Q: A methionine sits near the end of a helix, just before a short acidic loop, in the HPt (histidine-containing phosphotransfer) domain-containing protein from Treponema. What does an antibody Fv need to bind there?

The target is: MSEIFNKKIALEMVGDDSELLSILVQAFLSVEFSPEKLNELVLSKKNAQAASYVHRVKGAARQLAMEKLAQTGQKLEDVLREKNTGEVQKLQKLIDDFCECYAESLKTIQKEAG

The starting Fv is: VH: QVQLQESGPGLVKPSETLSLTCTVSGFSYKRRNVHWVRQAPGKGLEWLGVIGREGNTRYNTPFTSRLTISVDTSKNQFSLKLSSVTAADTAVYYCARPTKRGRTHWGQGTLVTVSS VL: EIVLTQSPDFQSVTPKEKVTITCRASQSVLKALHWYQQKPDQSPKLLIKHASTLLSGIPSRFSGSGSGTDFTLTINSLEAEDAATYYCQQLLSFPRTFGQGTKLEIK

Predicted structure:
């Protein structure tokens, strides 16, 4: 079971076009993301910008069948766009989960897709 | 060699569900996905969605609440259902499948008219 | 969603001329761009994948170039059978999107 990255499913989505898969991996690796910037945006009350920042990572993850990262990103994005931030503990947990998943996903894609 | 054929009713009433089947025959690379694309009369191509052999799907955003794409791999059959249709859904519907040599095979398309 | 804008929408051309069609993406698609040809009453036909890779069996007068946001399809020495509508398609992100099309007609 690989909710982080499933190469078989990713290849199926691109019709076994390994060059296209390589382009999509390149695209994912080129998306700039840092936990520090995400937290800075949230602390500065720039939730729309934070949501867009997460959205780009989520979008790249969906292209590669990285389901866990896409799901954690969706949950975080939904909270940031709905302005339901009444519990700091809930928002911070979503941020931490997404950032941890991103780090794990980055490591896995670099190892598996090369 | 590989052939794709769309089939379904040519006329659908507004508010009903459009239902199409794409049958893949001939020698084929069975691990490849199937895409659905439509083209309204006189208009450009519009991507609807894709399904892999394992049933994994991606849909175009405007259709996520109305569109279901499914597969029966034992019959090499792919299905499209679009609910709550309006005249704006009148189009030629294509299924398309990548092939081994980097080409893409398209069905010949089937016109679906949404009219009372 | 990535929007692809083609130019021109329509062009009337003389055989033997060089024809250039452009496709501009609203954000980078790297080289994840395909070109299709569609003749009247026919299904689309893939000509070029990955911006510049010509499919086997496609005449060598067709070529593609570009990466990122700006792409070009070139028909070097147009033939009458090339009268068709041409579409670019990006494959970098879901949903996949097509350009609005460029129709070529013979004068």
């Amino acid at each position: 079971m690989s909710e982080i990255f499933n190469k078989k499913i990713a290849l199926e989505m691109v019709g076994d076009d390994s060059e296209l898969l390589s382009i999509l991996v390149q695209a994912f690796l080129s998306v700039e993301f840092s936990p520090e910037k995400l937290n800075e945006l949230v602390l500065s009350k720039k939730n729309a910008q934070a949501a867009s920042y997460v959205h780009r990572v989520k979008g790249a993850a969906r292209q590669l069948a990285m389901e866990k990262l896409a799901q954690t990103g969706q949950k975080l994005e939904d909270v940031l766009r709905e302005k339901n931030t009444g519990e700091v503990q809930k928002l911070q947990k979503l941020i931490d989960d997404f950032c941890e998943c991103y780090a794990e996903s980055l490591k896995t894609i670099q190892k598996e897709a090369g | 060699q590989v052939q794709l054929q769309e089939s379904g009713p040519g006329l659908v009433k507004p508010s009903e569900t459009l239902s199409l089947t794409c049958t893949v025959s001939g020698f084929s690379y069975k691990r490849r996905n199937v895409h659905w694309v439509r083209q309204a009369p006189g208009k450009g191509l519009e991507w609807l969605g894709v399904i892999g052999r394992e049933g994994n799907t991606r849909y175009n955003t405007p259709f996520t609440s109305r569109l279901t794409i499914s597969v029966d791999t034992s019959k090499n059959q792919f299905s499209l259902k679009l609910s709550s249709v309006t005249a704006a859904d009148t189009a030629v519907y294509y299924c398309a499948r990548p092939t081994k040599r980097g080409r893409t095979h398209w069905g010949q398309g089937t016109l679906v008219t949404v009219s009372s | 969603e990535i929007v692809l804008t083609q130019s021109p929408d329509f062009q009337s051309v003389t055989p033997k001329e060089k024809v250039t069609i452009t496709c501009r993406a609203s954000q980078s698609v790297l080289k994840a761009l395909h070109w299709y040809q569609q003749k009247p009453d026919q299904s689309p036909k893939l000509l070029i994948k990955h911006a510049s890779t010509l499919l086997s069996g496609i005449p060598s007068r067709f070529s593609g170039s570009g990466s990122g946001t700006d792409f070009t399809l070139t028909i070097n020495s147009l033939e009458a059978e090339d009268a068709a509508t041409y579409y670019c398609q990006q494959l970098l992100s879901f949903p996949r999107t097509f350009g609005q099309g460029t129709k070529l007609e013979i004068k």

A: The structures and binding outcomes here are computational estimates, and none is measured. HC and LC mark the antibody's heavy and light chains, numbered sequentially rather than by an antibody scheme. Each round starts from the reference, the best design so far, and replacements carry forward only if they improve on it.

Q: Imagine tyrosine in place of HC Arg31 and phenylalanine in place of HC Gly52. Both old residues graze target Glu12, and the arginine also grazes Asp16. How would affinity compare?

A: Predicted affinity is higher, and this becomes the reference. HC Phe52 rests against target Met13, HC Tyr31 makes no lasting contact, and HC Arg53 gains a salt bridge to target Glu12. Covering the nonpolar methionine with a ring plausibly helps, though the two replacements are not separated.

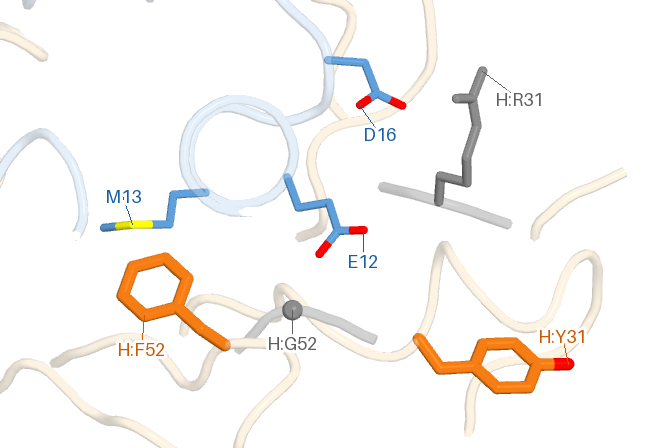
Phenylalanine in place of HC Gly52 and tyrosine in place of HC Arg31, with old side chains gray, new ones orange, and target Glu12, Met13 and Asp16 blue. These views use one predicted model apiece and draw its polar contacts as dashes; the text follows the consensus of the predictions, so the two can differ.

Q: HC Arg53 now pairs with target Glu12, and LC Phe94 lies against target Gln63. Do lysine in place of the arginine and tyrosine in place of the phenylalanine leave affinity intact?

A: Yes, predicted affinity is intact. Both conservative replacements keep those contacts, which may explain it, although HC Arg58 loses its bonds to target Arg62 and Glu67.

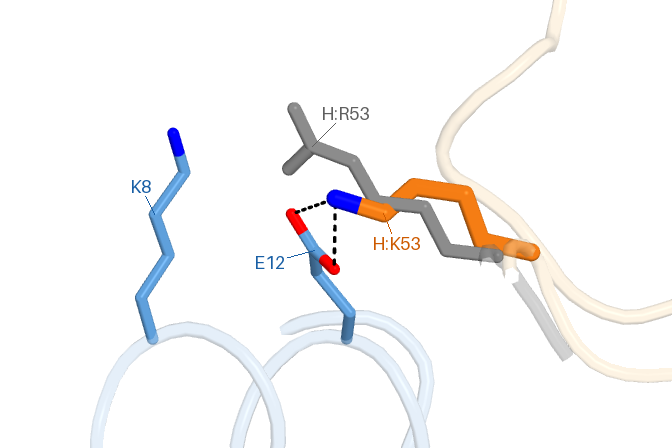
Lysine in place of HC Arg53, with target Lys8 and Glu12.

Q: Rate lysine in place of HC Arg58. The arginine hydrogen-bonds to the backbone of target Arg62, sits near its positive charge, and forms a salt bridge with target Glu67.

A: Harmful, the predictions say. Lysine keeps the charge but only brushes target Met13. Positive charge alone apparently cannot substitute for real contact here.

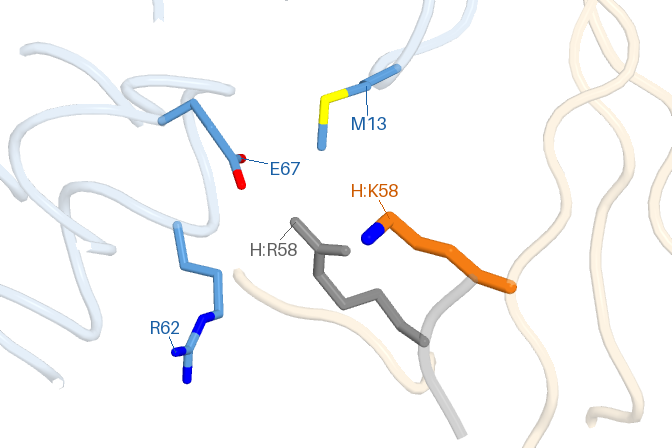
Lysine in place of HC Arg58, with target Met13, Arg62 and Glu67.

Q: Suppose tryptophan goes in place of that same HC Arg58, with methionine in place of HC Phe52, which covers target Met13. How does that compare?

A: Computed affinity is comparable, so the reference stays. HC Trp58 lies against target His55, Lys58 and Gly59, while HC Met52 touches target Met13 and Arg62. The new packing may offset the lost polar bonds.

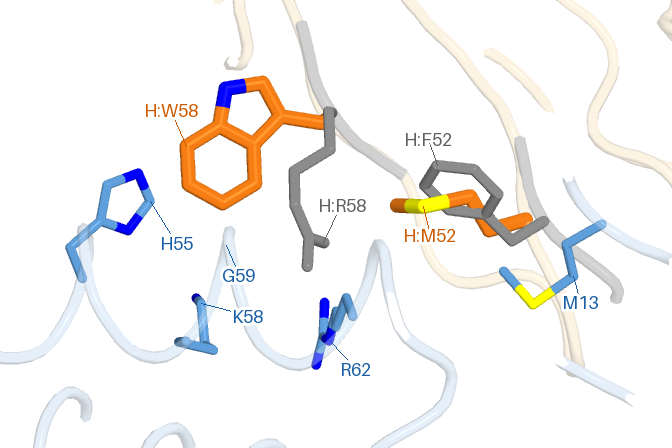
Tryptophan in place of HC Arg58 and methionine in place of HC Phe52, with target Met13, His55, Lys58 and Arg62, the old binder overlaid on the new pose.

Q: LC Leu92 only skims target Ile23, Leu24, Ala27 and Gln63. Does affinity hold with tyrosine in its place?

A: No, predicted affinity drops. The tyrosine settles against target Leu24 and Ala27, but LC Leu30 loses target Gln26 and HC Arg58 loses its salt bridge. Fitting the larger ring may cost contacts elsewhere.

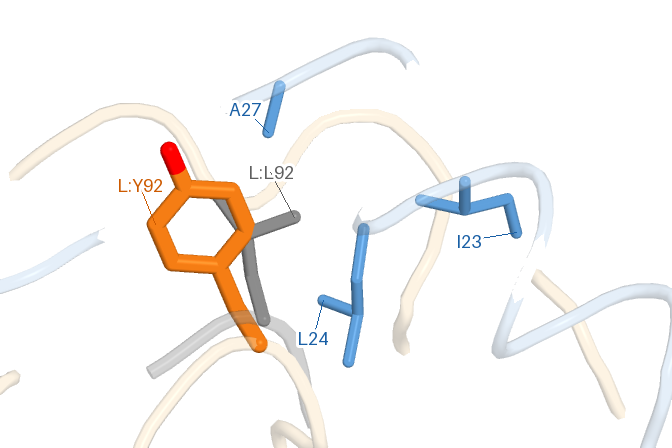
Tyrosine in place of LC Leu92, with target Ile23, Leu24 and Ala27.

Q: HC Asn33 hydrogen-bonds to the backbone of target Glu12 and Met13. How do you rate methionine there, together with lysine in place of HC Arg58, the partner of target Arg62 and Glu67?

A: Most likely harmful to predicted binding. The methionine makes neither backbone bond, and the lysine finds no stable partner. Since that lysine is unfavorable alone, the methionine's share is unclear.

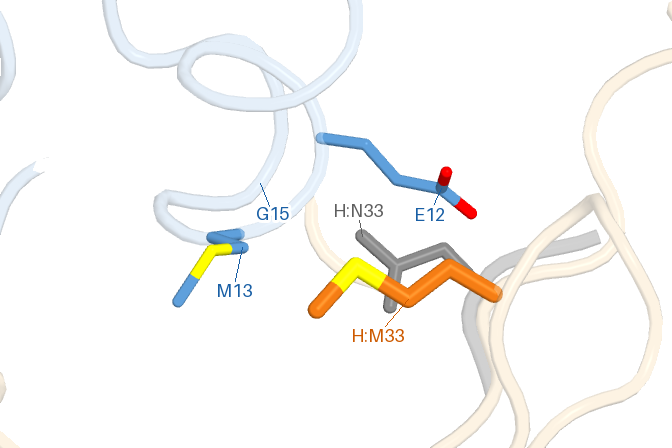
Methionine in place of HC Asn33, with target Glu12, Met13 and Gly15, the old binder overlaid on the new pose.

Q: Picture a version differing only by phenylalanine in place of LC Lys31, which hardly reaches target Ile23. Where would its affinity stand?

A: Far below the reference, by prediction. The complex has no reliably modelled arrangement, and the lysine's faint contact does not explain so large a loss.

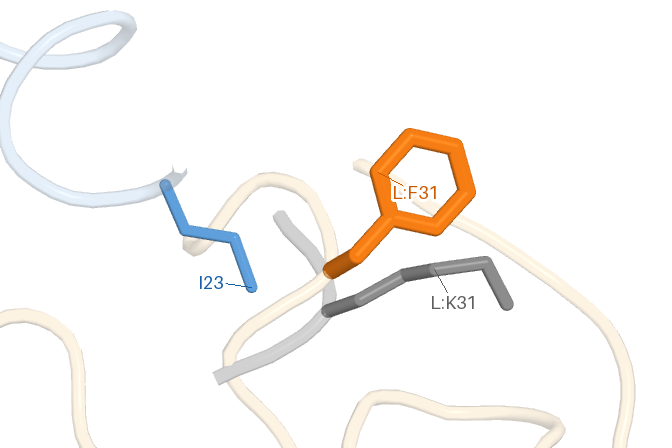
Phenylalanine in place of LC Lys31, with target Ile23.

Q: Take glutamate in place of HC Arg58, isoleucine in place of LC Leu92 and glutamate in place of LC Ser93. The arginine bonds to target Arg62 and Glu67, while the other two have only glancing contacts, including target Gln63. Is affinity preserved?

A: Yes, it is expected to stay about level. HC Glu58 forms a salt bridge with target Arg62, LC Ile92 meets target Ala27, and LC Glu93 stays peripheral. HC Pro98 loses target Gly15, so gains and losses may cancel.

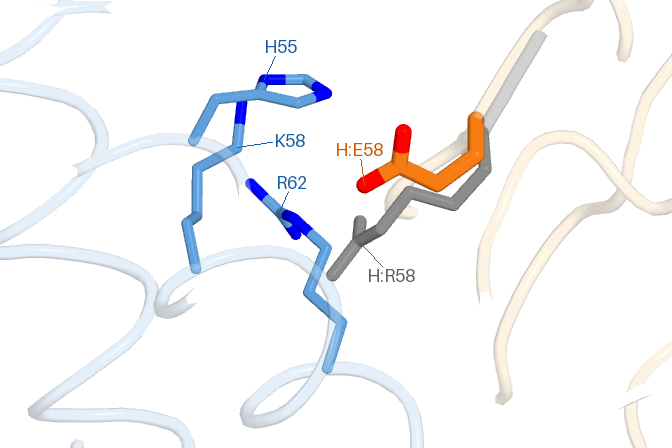
Glutamate in place of HC Arg58, with target His55, Lys58 and Arg62, the old binder overlaid on the new pose.

Q: Rate histidine in place of HC Asn33, which holds the backbone of target Glu12 and Met13.

A: Neutral, as modelled. Histidine keeps the bond to target Glu12 but not the one to Met13. A polar side chain that still reaches this backbone may be sufficient.

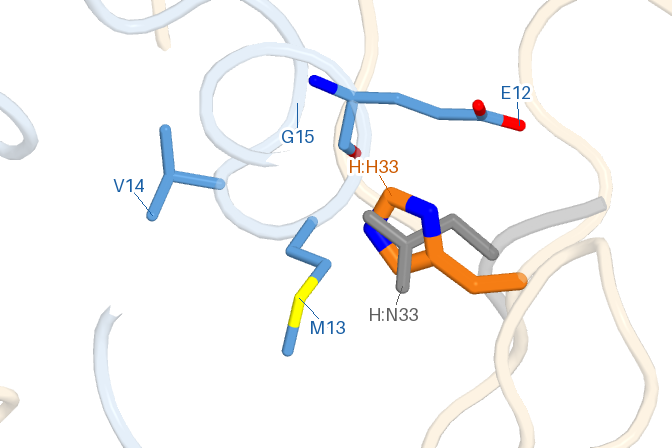
Histidine in place of HC Asn33, with target Glu12, Met13, Val14 and Gly15.

Q: Imagine serine in place of HC Arg53 and glutamate in place of HC Arg58. Those arginines pair with target Glu12 and Glu67, respectively. How would affinity compare?

A: Roughly unchanged in the prediction, so neither is kept. The glutamate again pairs with target Arg62, while the serine has no persistent contact. The new salt bridge may compensate for those given up.

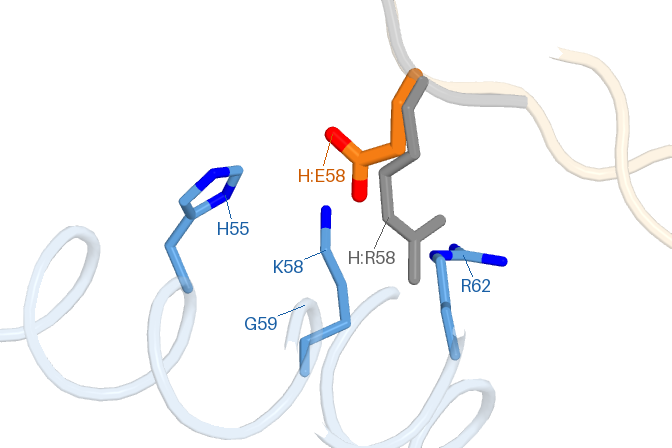
Glutamate in place of HC Arg58, with target His55, Lys58, Gly59 and Arg62, the old binder overlaid on the new pose.

Q: LC Leu30 spans target Ile23, Gln26 and Ala27. Is affinity intact with methionine there, glutamine in place of the backbone-binding HC Asn33, and glycine in place of HC Arg58 beside target Arg62?

A: No, computed affinity falls. LC Met30 misses target Ala27, HC Gln33 keeps only the bond to target Met13, and glycine has no side chain to offer. Any of these could contribute.

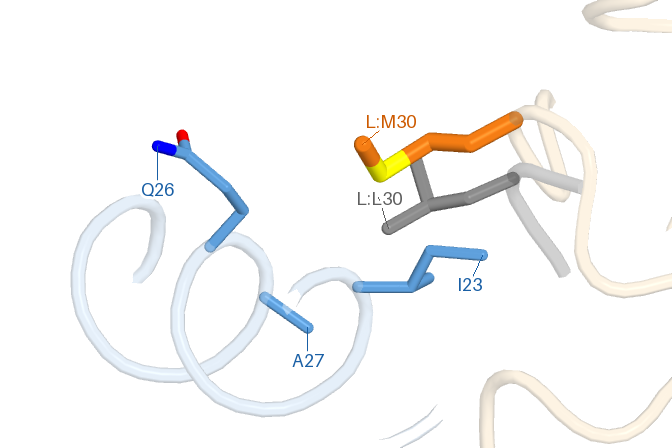
Methionine in place of LC Leu30, with target Ile23, Gln26 and Ala27.

Q: Rate serine in place of HC Arg53, aspartate in place of HC Glu54 and phenylalanine in place of LC Arg96. The first old residue pairs with target Glu12, the second sits near that same acid, and the third hydrogen-bonds to target Gln63.

A: The set is predicted to be harmful. HC Ser53 hydrogen-bonds to target Glu12, and HC Asp54 touches target Ile9 but approaches another acid, Glu67. Phenylalanine cannot supply the bond to target Gln63. That loss and the lingering repulsion are both plausible causes.

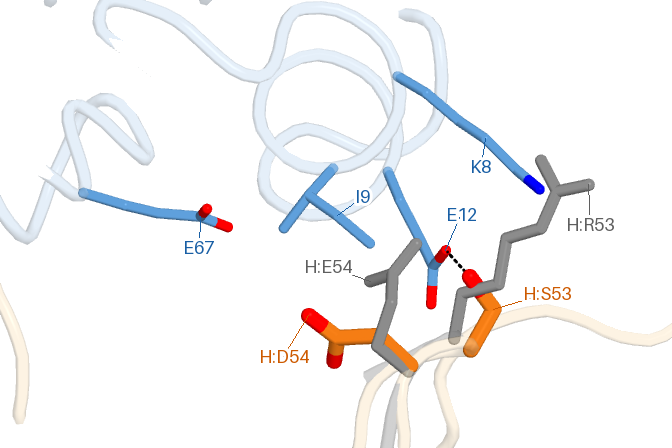
Serine in place of HC Arg53 and aspartate in place of HC Glu54, with target Lys8, Ile9, Glu12 and Glu67.

Q: Consider glutamine in place of both HC Arg58 and LC Phe94, which contact target Arg62 and Gln63 respectively, plus valine in place of LC Leu30 on target Ile23, Gln26 and Ala27. How does affinity compare?

A: It is predicted to be lower. HC Gln58 scarcely reaches target Arg62, and the shorter valine keeps only target Ile23. LC Gln94 still meets target Gln63, but LC Arg96 loses its bond there. Thinner contact in several places is the likely reason.

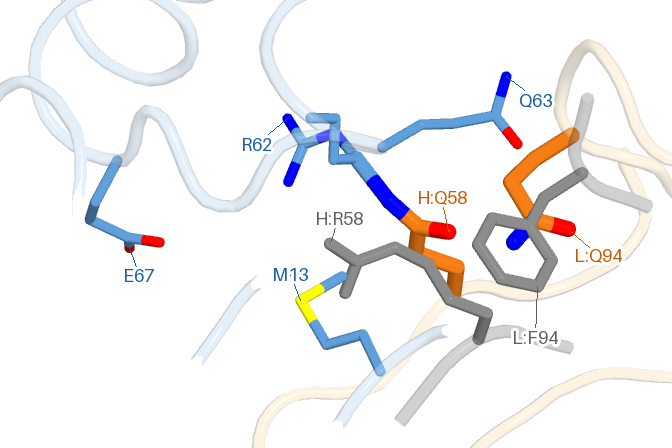
Glutamine in place of HC Arg58 and LC Phe94, with target Met13, Arg62, Gln63 and Glu67.

Q: LC Leu91 rests on target Leu20, and LC Phe94 on target Gln63. Do valine in place of the leucine and asparagine in place of the phenylalanine leave affinity intact?

A: No, predicted affinity drops sharply. Valine still reaches target Leu20, but asparagine only grazes target Gln63, and the LC Arg96 hydrogen bond and HC Arg58 salt bridge disappear. Shrinking both side chains may leave this light-chain loop poorly seated.

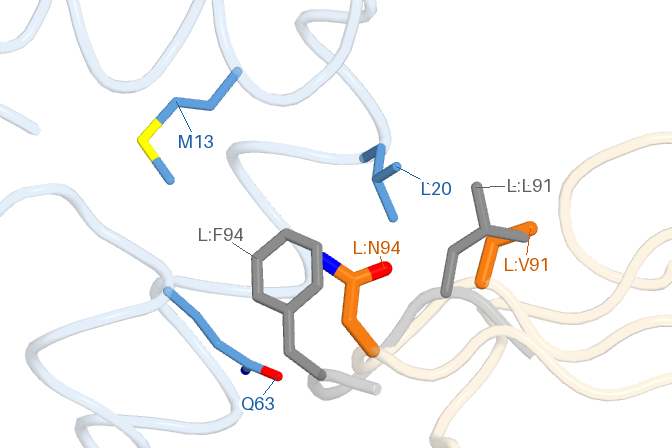
Valine in place of LC Leu91 and asparagine in place of LC Phe94, with target Met13, Leu20 and Gln63.

Q: Rate asparagine in place of HC Glu54, aspartate in place of HC Asn56 and isoleucine in place of LC Leu92. The old residues, in order, sit near target Glu12, brush target Glu67, and skim the patch around target Ala27.

A: Beneficial, by prediction, and all three enter the reference. HC Asn54 has no steady partner but removes a negative charge near target Glu12. HC Asp56 lightly touches target Arg62, while LC Ile92 fits against target Ala27 and bonds through its backbone to target Gln63. Less repulsion and a closer fit may both help, even though HC Arg58 loses its salt bridge.

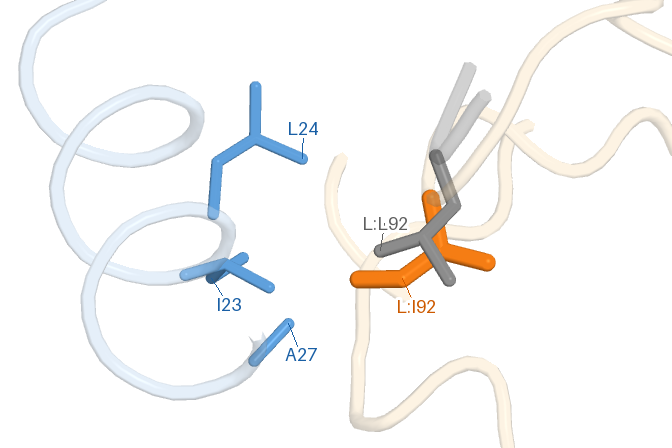
Isoleucine in place of LC Leu92, with target Ile23, Leu24 and Ala27.

Q: Imagine this new reference with just leucine in place of HC Phe52, the ring on target Met13. How would it compare?

A: Its modelled affinity is lower, so phenylalanine stays. Leucine still touches the methionine, and the contacts do not clearly explain the decline. Its branched shape may fit less well.

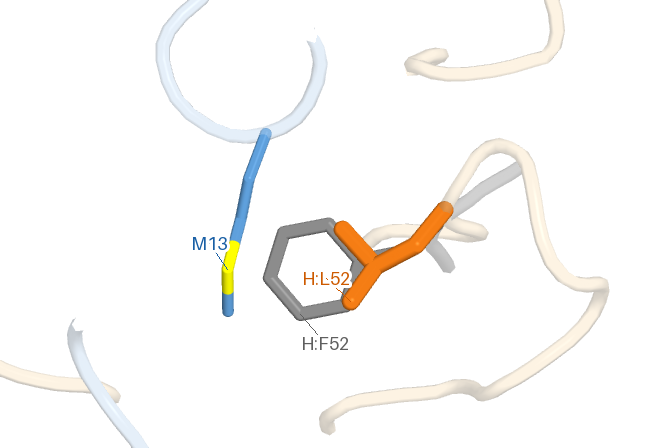
Leucine in place of HC Phe52, with target Met13.

Q: HC Arg58 now lies against target Arg62 and bonds to its backbone, despite their like charges. Does glutamate in its place, alone, leave affinity intact?

A: No, predicted affinity actually increases, and the glutamate is kept. It lies along target Arg62 and forms a salt bridge, probably turning repulsion into attraction. HC Phe52 also reaches that arginine, and HC Arg53 switches from target Glu12 to Glu3. The same replacement belongs to two neutral rounds earlier, so its value seems to depend on the accompanying residues.

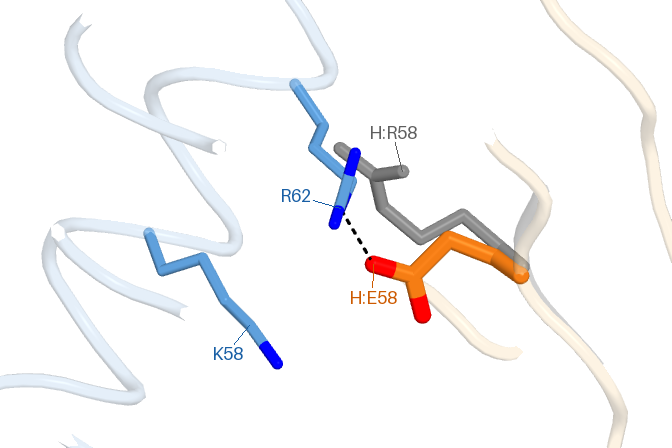
Glutamate in place of HC Arg58, with target Lys58 and Arg62, the old binder overlaid on the new pose.

Q: Which design comes out best overall?

A: That one, carrying HC Tyr31, Phe52, Asn54, Asp56 and Glu58, plus LC Ile92. It is predicted to bind far better than the start, with a confidently modelled interface.

Its sequence is: VH: QVQLQESGPGLVKPSETLSLTCTVSGFSYKYRNVHWVRQAPGKGLEWLGVIFRNGDTEYNTPFTSRLTISVDTSKNQFSLKLSSVTAADTAVYYCARPTKRGRTHWGQGTLVTVSS VL: EIVLTQSPDFQSVTPKEKVTITCRASQSVLKALHWYQQKPDQSPKLLIKHASTLLSGIPSRFSGSGSGTDFTLTINSLEAEDAATYYCQQLISFPRTFGQGTKLEIK

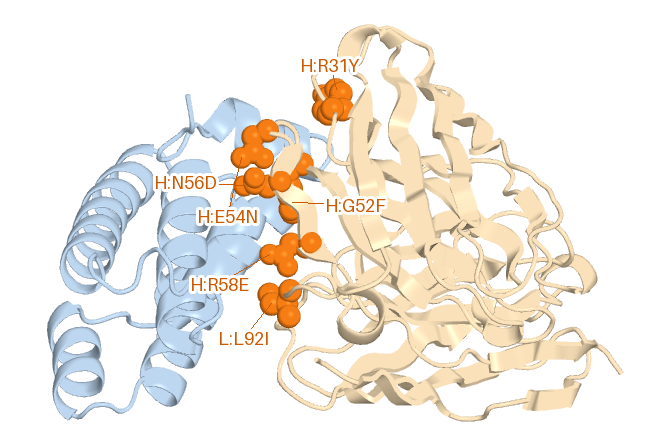
The whole final complex, with the target pale blue, the binder pale orange, and side chains that differ from the start as orange spheres.

Q: What does this target want from a binder?

A: The predictions favor acidic side chains at HC 56 and 58, both paired with target Arg62 in the final model, and an aromatic ring at HC 52 across target Met13 and Arg62. Beside the target's glutamates, the favored design has a positive HC Arg53 and an uncharged HC Asn54. HC 33 suits a hydrogen-bonding residue, asparagine or histidine, while the backbone of HC Arg101 and Gly102 holds target Gly15.

On the light chain, they favor nonpolar LC Leu30 and Ile92 against the helix bearing target Ala27, with bulky LC Phe94 and hydrogen-bonding LC Arg96 at target Gln63. LC His50 bonds to target Asp17 and Glu19, though no round varies it.

They disfavor lysine at HC 58, leucine at HC 52, tyrosine at LC 92 and, most strongly, phenylalanine at LC 31 or shrinking LC 91 and 94 together.